Nanobody variants against a Bacillota adhesin

The target was an adhesin from Bacillota, possibly a single domain of the protein. The nanobody's site lay mainly on a set of largely hydrophobic strands, bordered by a helix and an acidic loop.

Target sequence: MKITNEAKPQIEQVLNDKNAQGLMMEVHESCCGKSPVFALVVFDENDNPELVNGIKVLIPEQYRDLAEKITIDLIDGELFVTGVEEHECCGHHDHDEGHCCHHNE

Starting nanobody: EVQLVESGGGLVQPGGSLRLSCAASGRNVFIPAMAWYRQAPGKGRELVAGITDDGRTEYADSVKGRFTISRDNAKNTLYLQMNSLRPEDTAVYYCAANPYFITRPNFRNESDFDYWGQGTLVTVSS

A model of the two together, with the target as the first chain:
Amino acid sequence: MKITNEAKPQIEQVLNDKNAQGLMMEVHESCCGKSPVFALVVFDENDNPELVNGIKVLIPEQYRDLAEKITIDLIDGELFVTGVEEHECCGHHDHDEGHCCHHNE
Amino acid sequence: EVQLVESGGGLVQPGGSLRLSCAASGRNVFIPAMAWYRQAPGKGRELVAGITDDGRTEYADSVKGRFTISRDNAKNTLYLQMNSLRPEDTAVYYCAANPYFITRPNFRNESDFDYWGQGTLVTVSS
């Protein structure tokens, strides 16, 4: 996982503004696929966050492979997660074409 | 991790008012988006109202002008003021949270909310 030099000061500002100690990586699963997401957290004594460009980030081991592919970047003044393959919603079921990811068809 | 606990539900007459509260706790110190959803018996869950940490709101058409969503960021507490209640407002009301700061949730897409409370029942007697 990488955090660009452009993103770092904006992340540091948000951490200070919200009295957080670092980031925790989670994976949001939707009909459009798996998306890495980040929450602002205070760590407890059992947490082992790692430093990514000077930012403390807690990466659960189950997400390690995905985490190695992603970058947090600042593009046009906004933070983005890059390096993740995106899926079109409603188009990519294994055996069914044209069906949405909804459970009601 | 976010834990959500709703309160303030009960029995009320048509035209009455209730104020719901949702207390958020856990390791997430910042919750960019919160919402109220409701589910009437035999129906799916639907958005009632959503609010961001900077105060941007969205309401379902059926409650606009009658309900007011608000939040207290210092207490991590979400509120729903419900006025002019009708029998069709009878439902279990759920608090929902998206605690991720890089994403922009769609309030009308319930799958964008990873954390949910147990619900509080509101009954409007006809």
């Amino acid at each position: 996982m990488k955090i660009t030099n452009e993103a770092k000061p904006q992340i540091e500002q948000v951490l200070n503004d919200k009295n957080a100690q670092g980031l925790m990586m989670e994976v949001h699963e939707s009909c459009c696929g798996k998306s890495p997401v980040f929450a602002l957290v205070v760590f407890d004594e059992n947490d082992n966050p790692e430093l990514v460009n000077g930012i403390k980030v807690l990466i659960p081991e189950q997400y390690r492979d995905l985490a190695e592919k992603i970058t947090i970047d600042l593009i046009d003044g906004e933070l983005f997660v890059t390096g993740v393959e995106e899926h079109e919603c409603c188009g990519h079921h294994d055996h069914d074409e044209g069906h949405c990811c909804h459970h009601n068809e | 991790e976010v834990q959500l606990v709703e309160s303030g539900g009960g029995l009320v007459q048509p035209g009455g008012s209730l104020r719901l509260s949702c207390a958020a706790s856990g390791r997430n110190v910042f919750i960019p988006a919160m919402a109220w959803y409701r589910q009437a018996p035999g129906k799916g869950r639907e958005l009632v109202a959503g609010i961001t940490d900077d105060g941007r709101t969205e309401y379902a058409d059926s409650v606009k002008g009658r309900f007011t969503i608000s939040r207290d960021n210092a207490k991590n507490t979400l509120y729903l003021q419900m006025n002019s209640l009708r029998p069709e407002d009878t439902a279990v009301y759920y608090c929902a949270a998206n605690p991720y700061f890089i994403t922009r949730p769609n309030f009308r897409n319930e799958s964008d909310f990873d954390y949910w409370g147990q619900g509080t029942l509101v009954t409007v007697s006809s």

Numbering runs sequentially along each chain and follows no antibody scheme. All structures and effects on binding were computed rather than measured, so they are at best reasonable guesses.

1. Y115K replaced a CDR3 tyrosine that hydrogen-bonded to the target's Glu26. It seemed not to matter for predicted binding, and the starting design remained the running best. The lysine only grazed Glu26, suggesting that the original hydrogen bond was worth little.

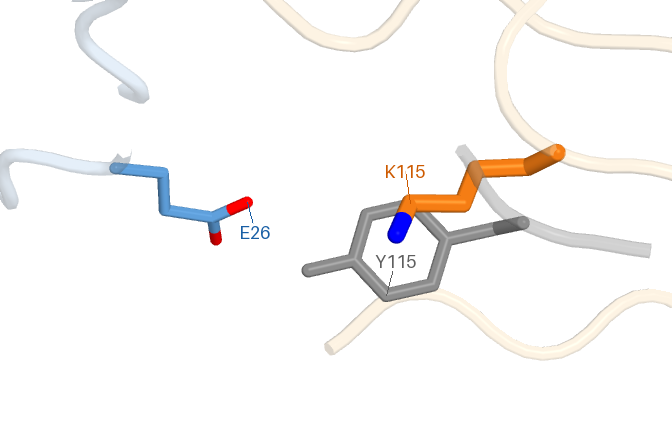
Y115K beside target Glu26, with the old side chain in gray, the new one in orange and the target in blue. Throughout, dashed lines are the polar contacts of just the one model drawn; a bond that most other predictions lack is treated as absent in the text.

2. D112V changed a CDR3 aspartate that had no consistent contact with the target. The replacement was predicted to disfavor complex formation and was dropped. The variant could not be placed reliably, so contacts did not explain the loss.

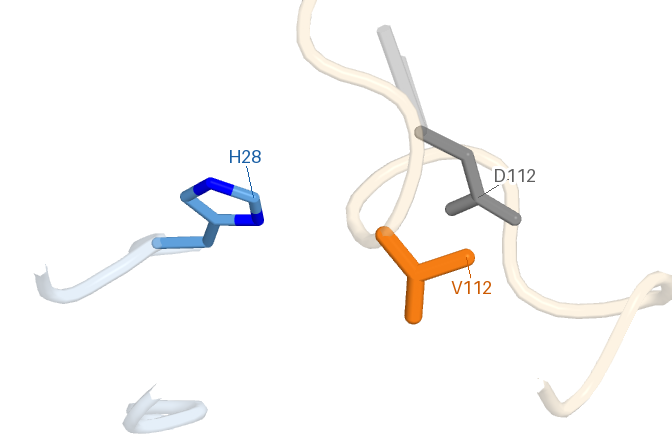
D112V shown with target His28.

3. P99I replaced a CDR3 proline that just brushed the target's Phe38 and Ala39. Predicted binding went up, and this became the running best. Ile99 packed against Ala39, and CDR1 rearranged: Asn28 gained packing and a backbone hydrogen bond with target Val42, while Arg27 lost its salt bridge to target Asp44. Better hydrophobic contact and a less constrained backbone may both have contributed.

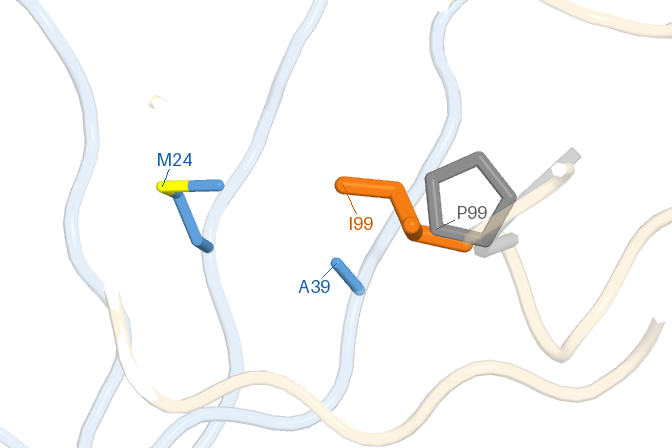
P99I with target Met24 and Ala39.

4. Y100Q replaced the next CDR3 residue, which hydrogen-bonded to target Glu26 and lay against Glu26, His28 and Val37. In the prediction it strongly favored complex formation, and it was carried forward. Gln100 kept only the Val37 contact, so the contacts offered no direct explanation. Perhaps the ring had been too bulky for this spot.

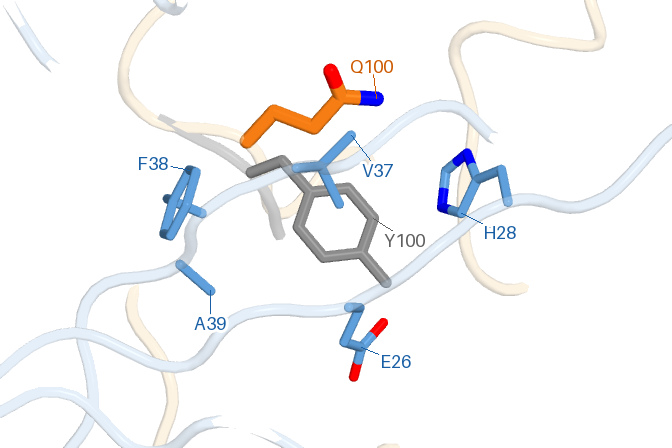
Y100Q with target Glu26, His28, Val37, Phe38 and Ala39.

5. S111G removed a CDR3 side chain that scarcely reached target His28. Computed binding stayed put, as did the running best. The glycine made no lasting contact, and the serine had presumably added little.

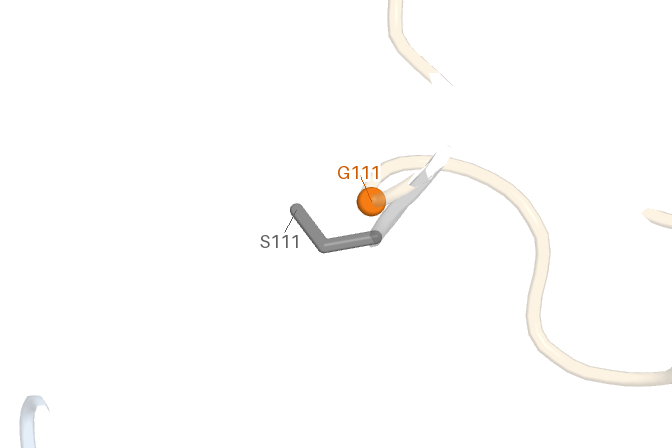
S111G, with no target residue near enough to be drawn.

6. I99P restored proline in place of the isoleucine, which now rested on target Glu26 and Ala39. This seemed to hurt predicted binding badly, and Ile99 was retained. No dependable pose emerged, but the result agreed with trial 3 in suggesting that proline suited this stretch of CDR3 poorly.

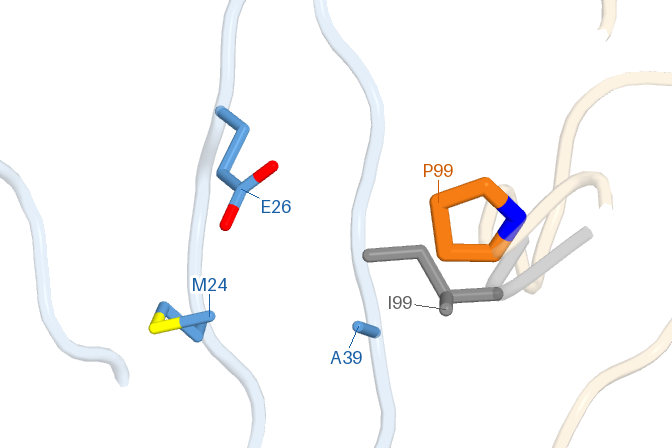
I99P with target Met24, Glu26 and Ala39.

7. D114Q replaced a CDR3 aspartate that touched and hydrogen-bonded to target His28. It was predicted to favor complex formation and joined the running best. Gln114 packed against His28 and Val37. Nearby, the binder's Ile99 reached target Val37, Gln100 hydrogen-bonded to the backbone of target Phe38, and Phe101 regained a contact with target Leu79. The longer, neutral side chain probably helped seat the loop, and may have eased repulsion from target Glu26.

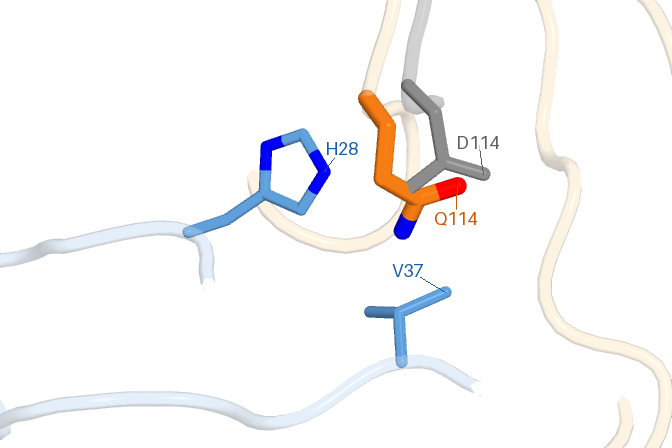
D114Q with target His28 and Val37.

8. Y115K was tried on this new background, where the tyrosine both packed against and hydrogen-bonded to target Glu26. Modelled binding held level, and the tyrosine stayed. This time the lysine formed a salt bridge with Glu26, which apparently only made up for the contacts it replaced.

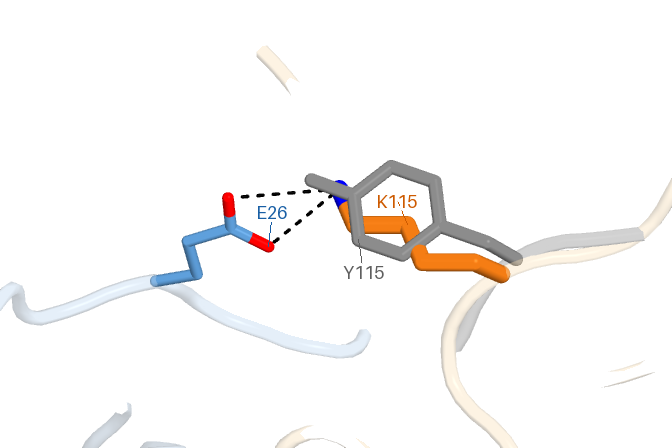
Y115K with target Glu26.

9. F101Y added a hydroxyl to a CDR3 ring that sat among the target's Val14, Leu23, Phe38, Ala39, Leu40 and Leu79. Predicted binding suffered greatly, and the replacement was discarded. The backbone hydrogen bond to Phe38 survived, but the ring now packed only against target Lys18 and Leu40, and the binder's Ile102 lost target Ile72. The hydrophobic pocket probably could not accommodate a hydroxyl, which is costly to bury without a partner.

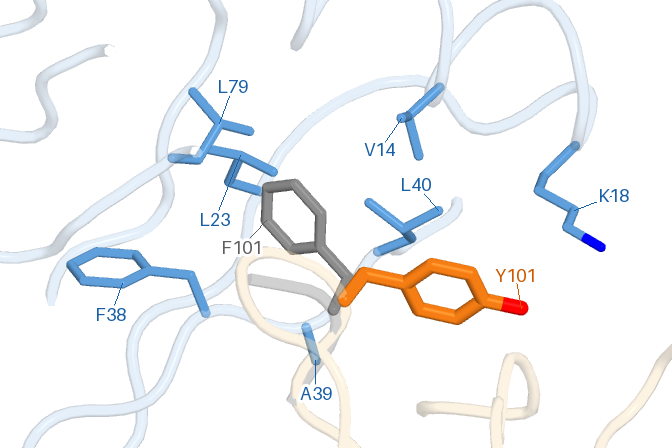
F101Y with target Val14, Lys18, Leu23, Phe38, Ala39, Leu40 and Leu79.

10. Y115R put arginine in place of the tyrosine bonded to target Glu26. It likely left complex formation unaffected, by the prediction, and was not kept. Arginine made a salt bridge to Glu26 as lysine had, and the cost of stripping water from both charges may have offset their attraction.

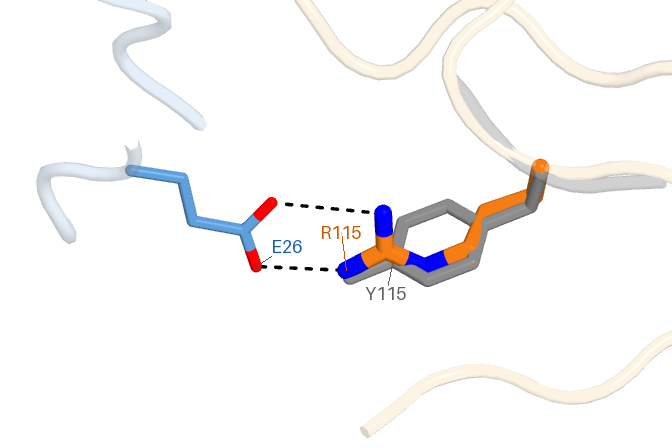
Y115R with target Glu26.

11. F30D replaced a CDR1 phenylalanine that lay against target Lys18 and Leu40 and shared a backbone hydrogen bond with Leu40. Predicted binding stayed about where it was, leaving the running best unchanged. Aspartate kept all these contacts despite its very different chemistry, so the ring appeared dispensable.

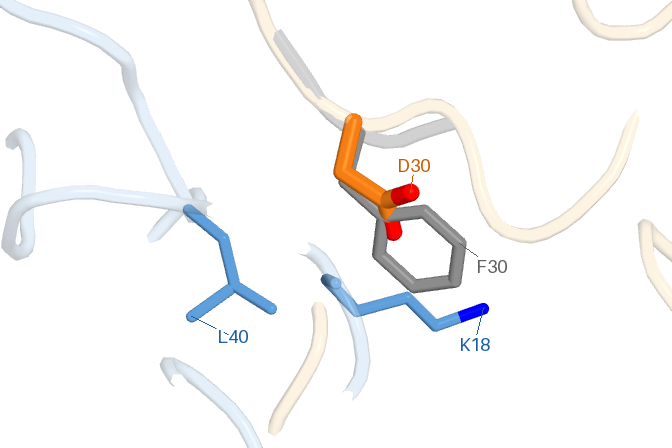
F30D with target Lys18 and Leu40.

12. N28V replaced the CDR1 asparagine that packed against target Val42 and paired with its backbone. It seemed to hurt modelled binding and was set aside. Val28 contacted target Ala39 instead, the backbone bond to target Leu40 passed from the binder's Phe30 to Val29, and Phe101 lost target Ala39 and Leu79. CDR1 had apparently slipped in register, disturbing CDR3 as well.

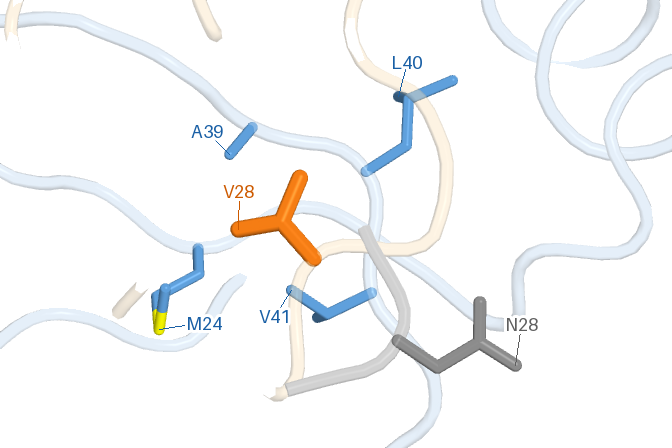
N28V, with the old binder laid onto the new pose, beside target Met24, Ala39, Leu40 and Val41.

13. F30Y added a hydroxyl to the CDR1 ring resting on target Lys18 and Leu40. Complex formation was predicted to be unaffected, and Phe30 stayed. Tyrosine preserved both the packing and the backbone bond, again suggesting that the main chain mattered more here than the side chain.

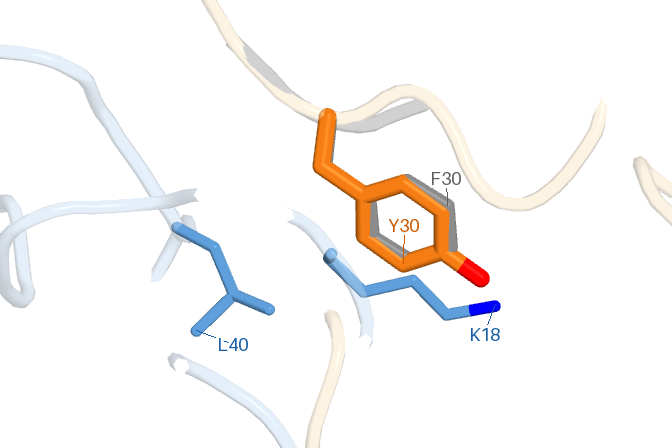
F30Y with target Lys18 and Leu40.

14. N28F put an aromatic ring in place of the asparagine paired with target Val42. Computed binding went down, and the running best stood. Phe28 spread across target Met24, Glu26, Ala39 and Val41, but CDR1 lost its backbone bonds to Val42 and Leu40, and Phe101 again lost target Ala39 and Leu79. The added packing seemingly could not repay those losses.

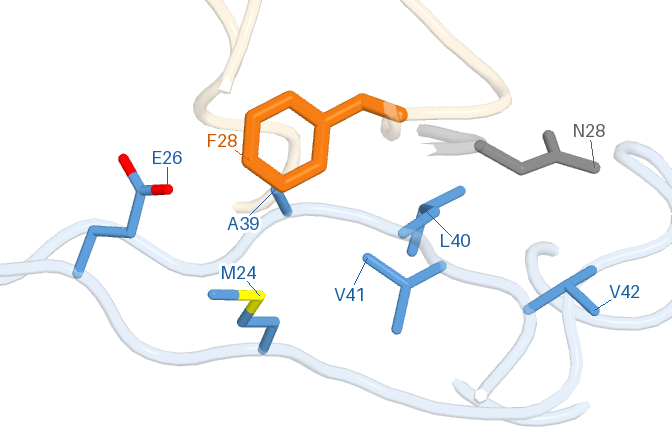
N28F with target Met24, Glu26, Ala39, Leu40, Val41 and Val42.

15. Q114L replaced the CDR3 glutamine lying against target His28 and Val37. It appeared to weaken predicted binding, so glutamine was kept. Leucine touched the same two residues, but Ile99 lost target Val37 and Gln100 lost its bond to the backbone of target Phe38. The glutamine may therefore have helped position its neighbors.

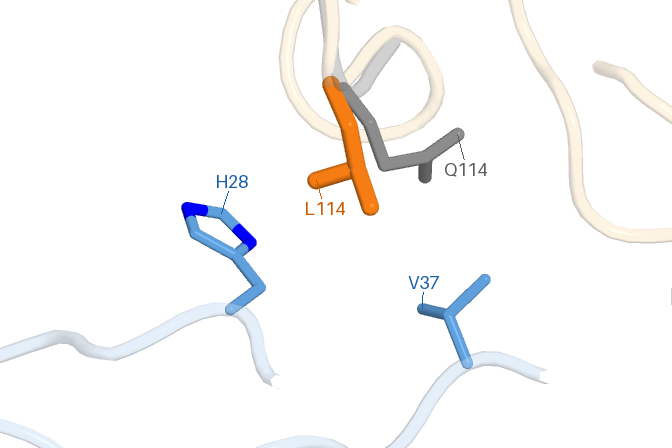
Q114L with target His28 and Val37.

16. Q114T put a shorter, branched side chain at the same contact with target His28 and Val37. It was predicted to disfavor complex formation and was dropped. Threonine only skimmed Val37. Taken with aspartate and leucine, this suggested that the position needed both reach and a neutral polar tip.

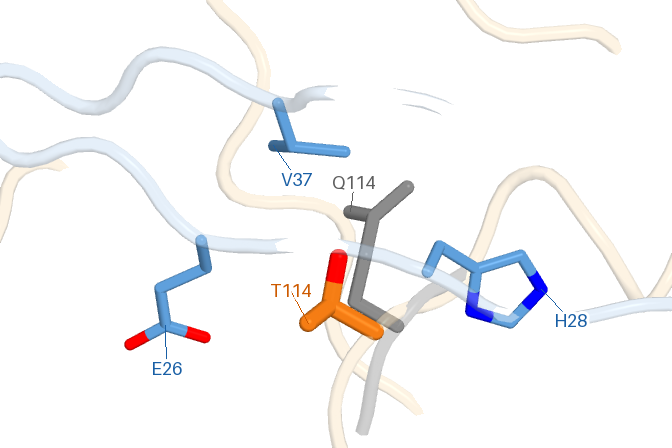
Q114T with target Glu26, His28 and Val37.

17. N28L exchanged the asparagine on target Val42 for a nonpolar residue of similar size. Modelled binding fell, and Asn28 remained. Leu28 moved to target Ala39, both CDR1 backbone bonds disappeared, and Phe101 lost the same two contacts as with valine and phenylalanine. All three hydrophobic replacements seemed to draw the loop toward Ala39 and out of its pairing.

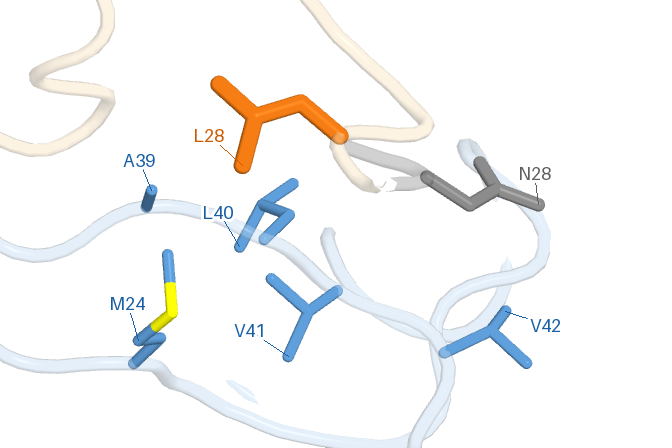
N28L with target Met24, Ala39, Leu40, Val41 and Val42.

18. D53E lengthened the CDR2 aspartate that formed a salt bridge with target Lys18. It seemed to make no difference to predicted binding and was not carried forward. Glutamate kept the bridge, presumably because the flexible lysine could meet either length.

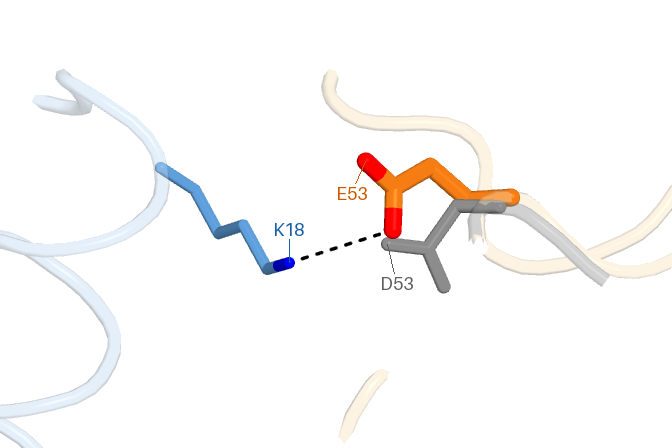
D53E with target Lys18.

19. Q100I replaced the CDR3 glutamine that packed against target Val37 and hydrogen-bonded to the backbone of Phe38. In the prediction it strongly disfavored complex formation, and glutamine stayed. Isoleucine still touched Val37 but lacked the hydrogen bond, and the binder's Ile99 and Gln114 both lost their hold on Val37. A slender polar side chain probably fitted here better than either a branched one or the original ring.

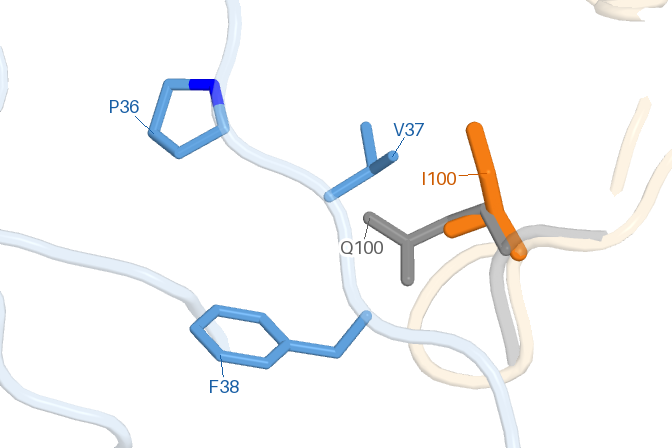
Q100I with target Pro36, Val37 and Phe38.

The best design overall carried P99I, Y100Q and D114Q. Its predicted binding was far better than that of the starting nanobody, and its interface was modelled with confidence.

Final nanobody: EVQLVESGGGLVQPGGSLRLSCAASGRNVFIPAMAWYRQAPGKGRELVAGITDDGRTEYADSVKGRFTISRDNAKNTLYLQMNSLRPEDTAVYYCAANIQFITRPNFRNESDFQYWGQGTLVTVSS

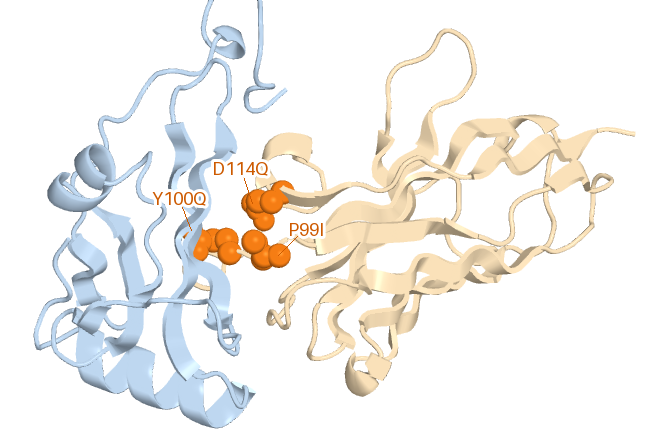
The final complex, with the target in pale blue, the binder in pale orange and the side chains that differ from the start as orange spheres.

The predictions favored a binder that paired its backbone with the target's Phe38, Leu40 and Val42 and covered the adjoining hydrophobic surface with CDR3. Phe101 filled the pocket, where even one added hydroxyl was heavily penalized. Ile102, which was never varied, lay against target Phe38, Ile72, Leu79, Phe80 and Val81. Around target Val37, the preferred binder residues were isoleucine rather than proline at 99, and long, neutral, polar glutamines at 100 and 114.

In CDR1, the predictions favored asparagine at 28 over hydrophobic residues, which disrupted the backbone pairing. Aspartate at 112 also fared better than valine, though the contacts did not show why. Binder positions 30, 53 and 115 tolerated the replacements tried, and adding a salt bridge to target Glu26 brought no predicted gain.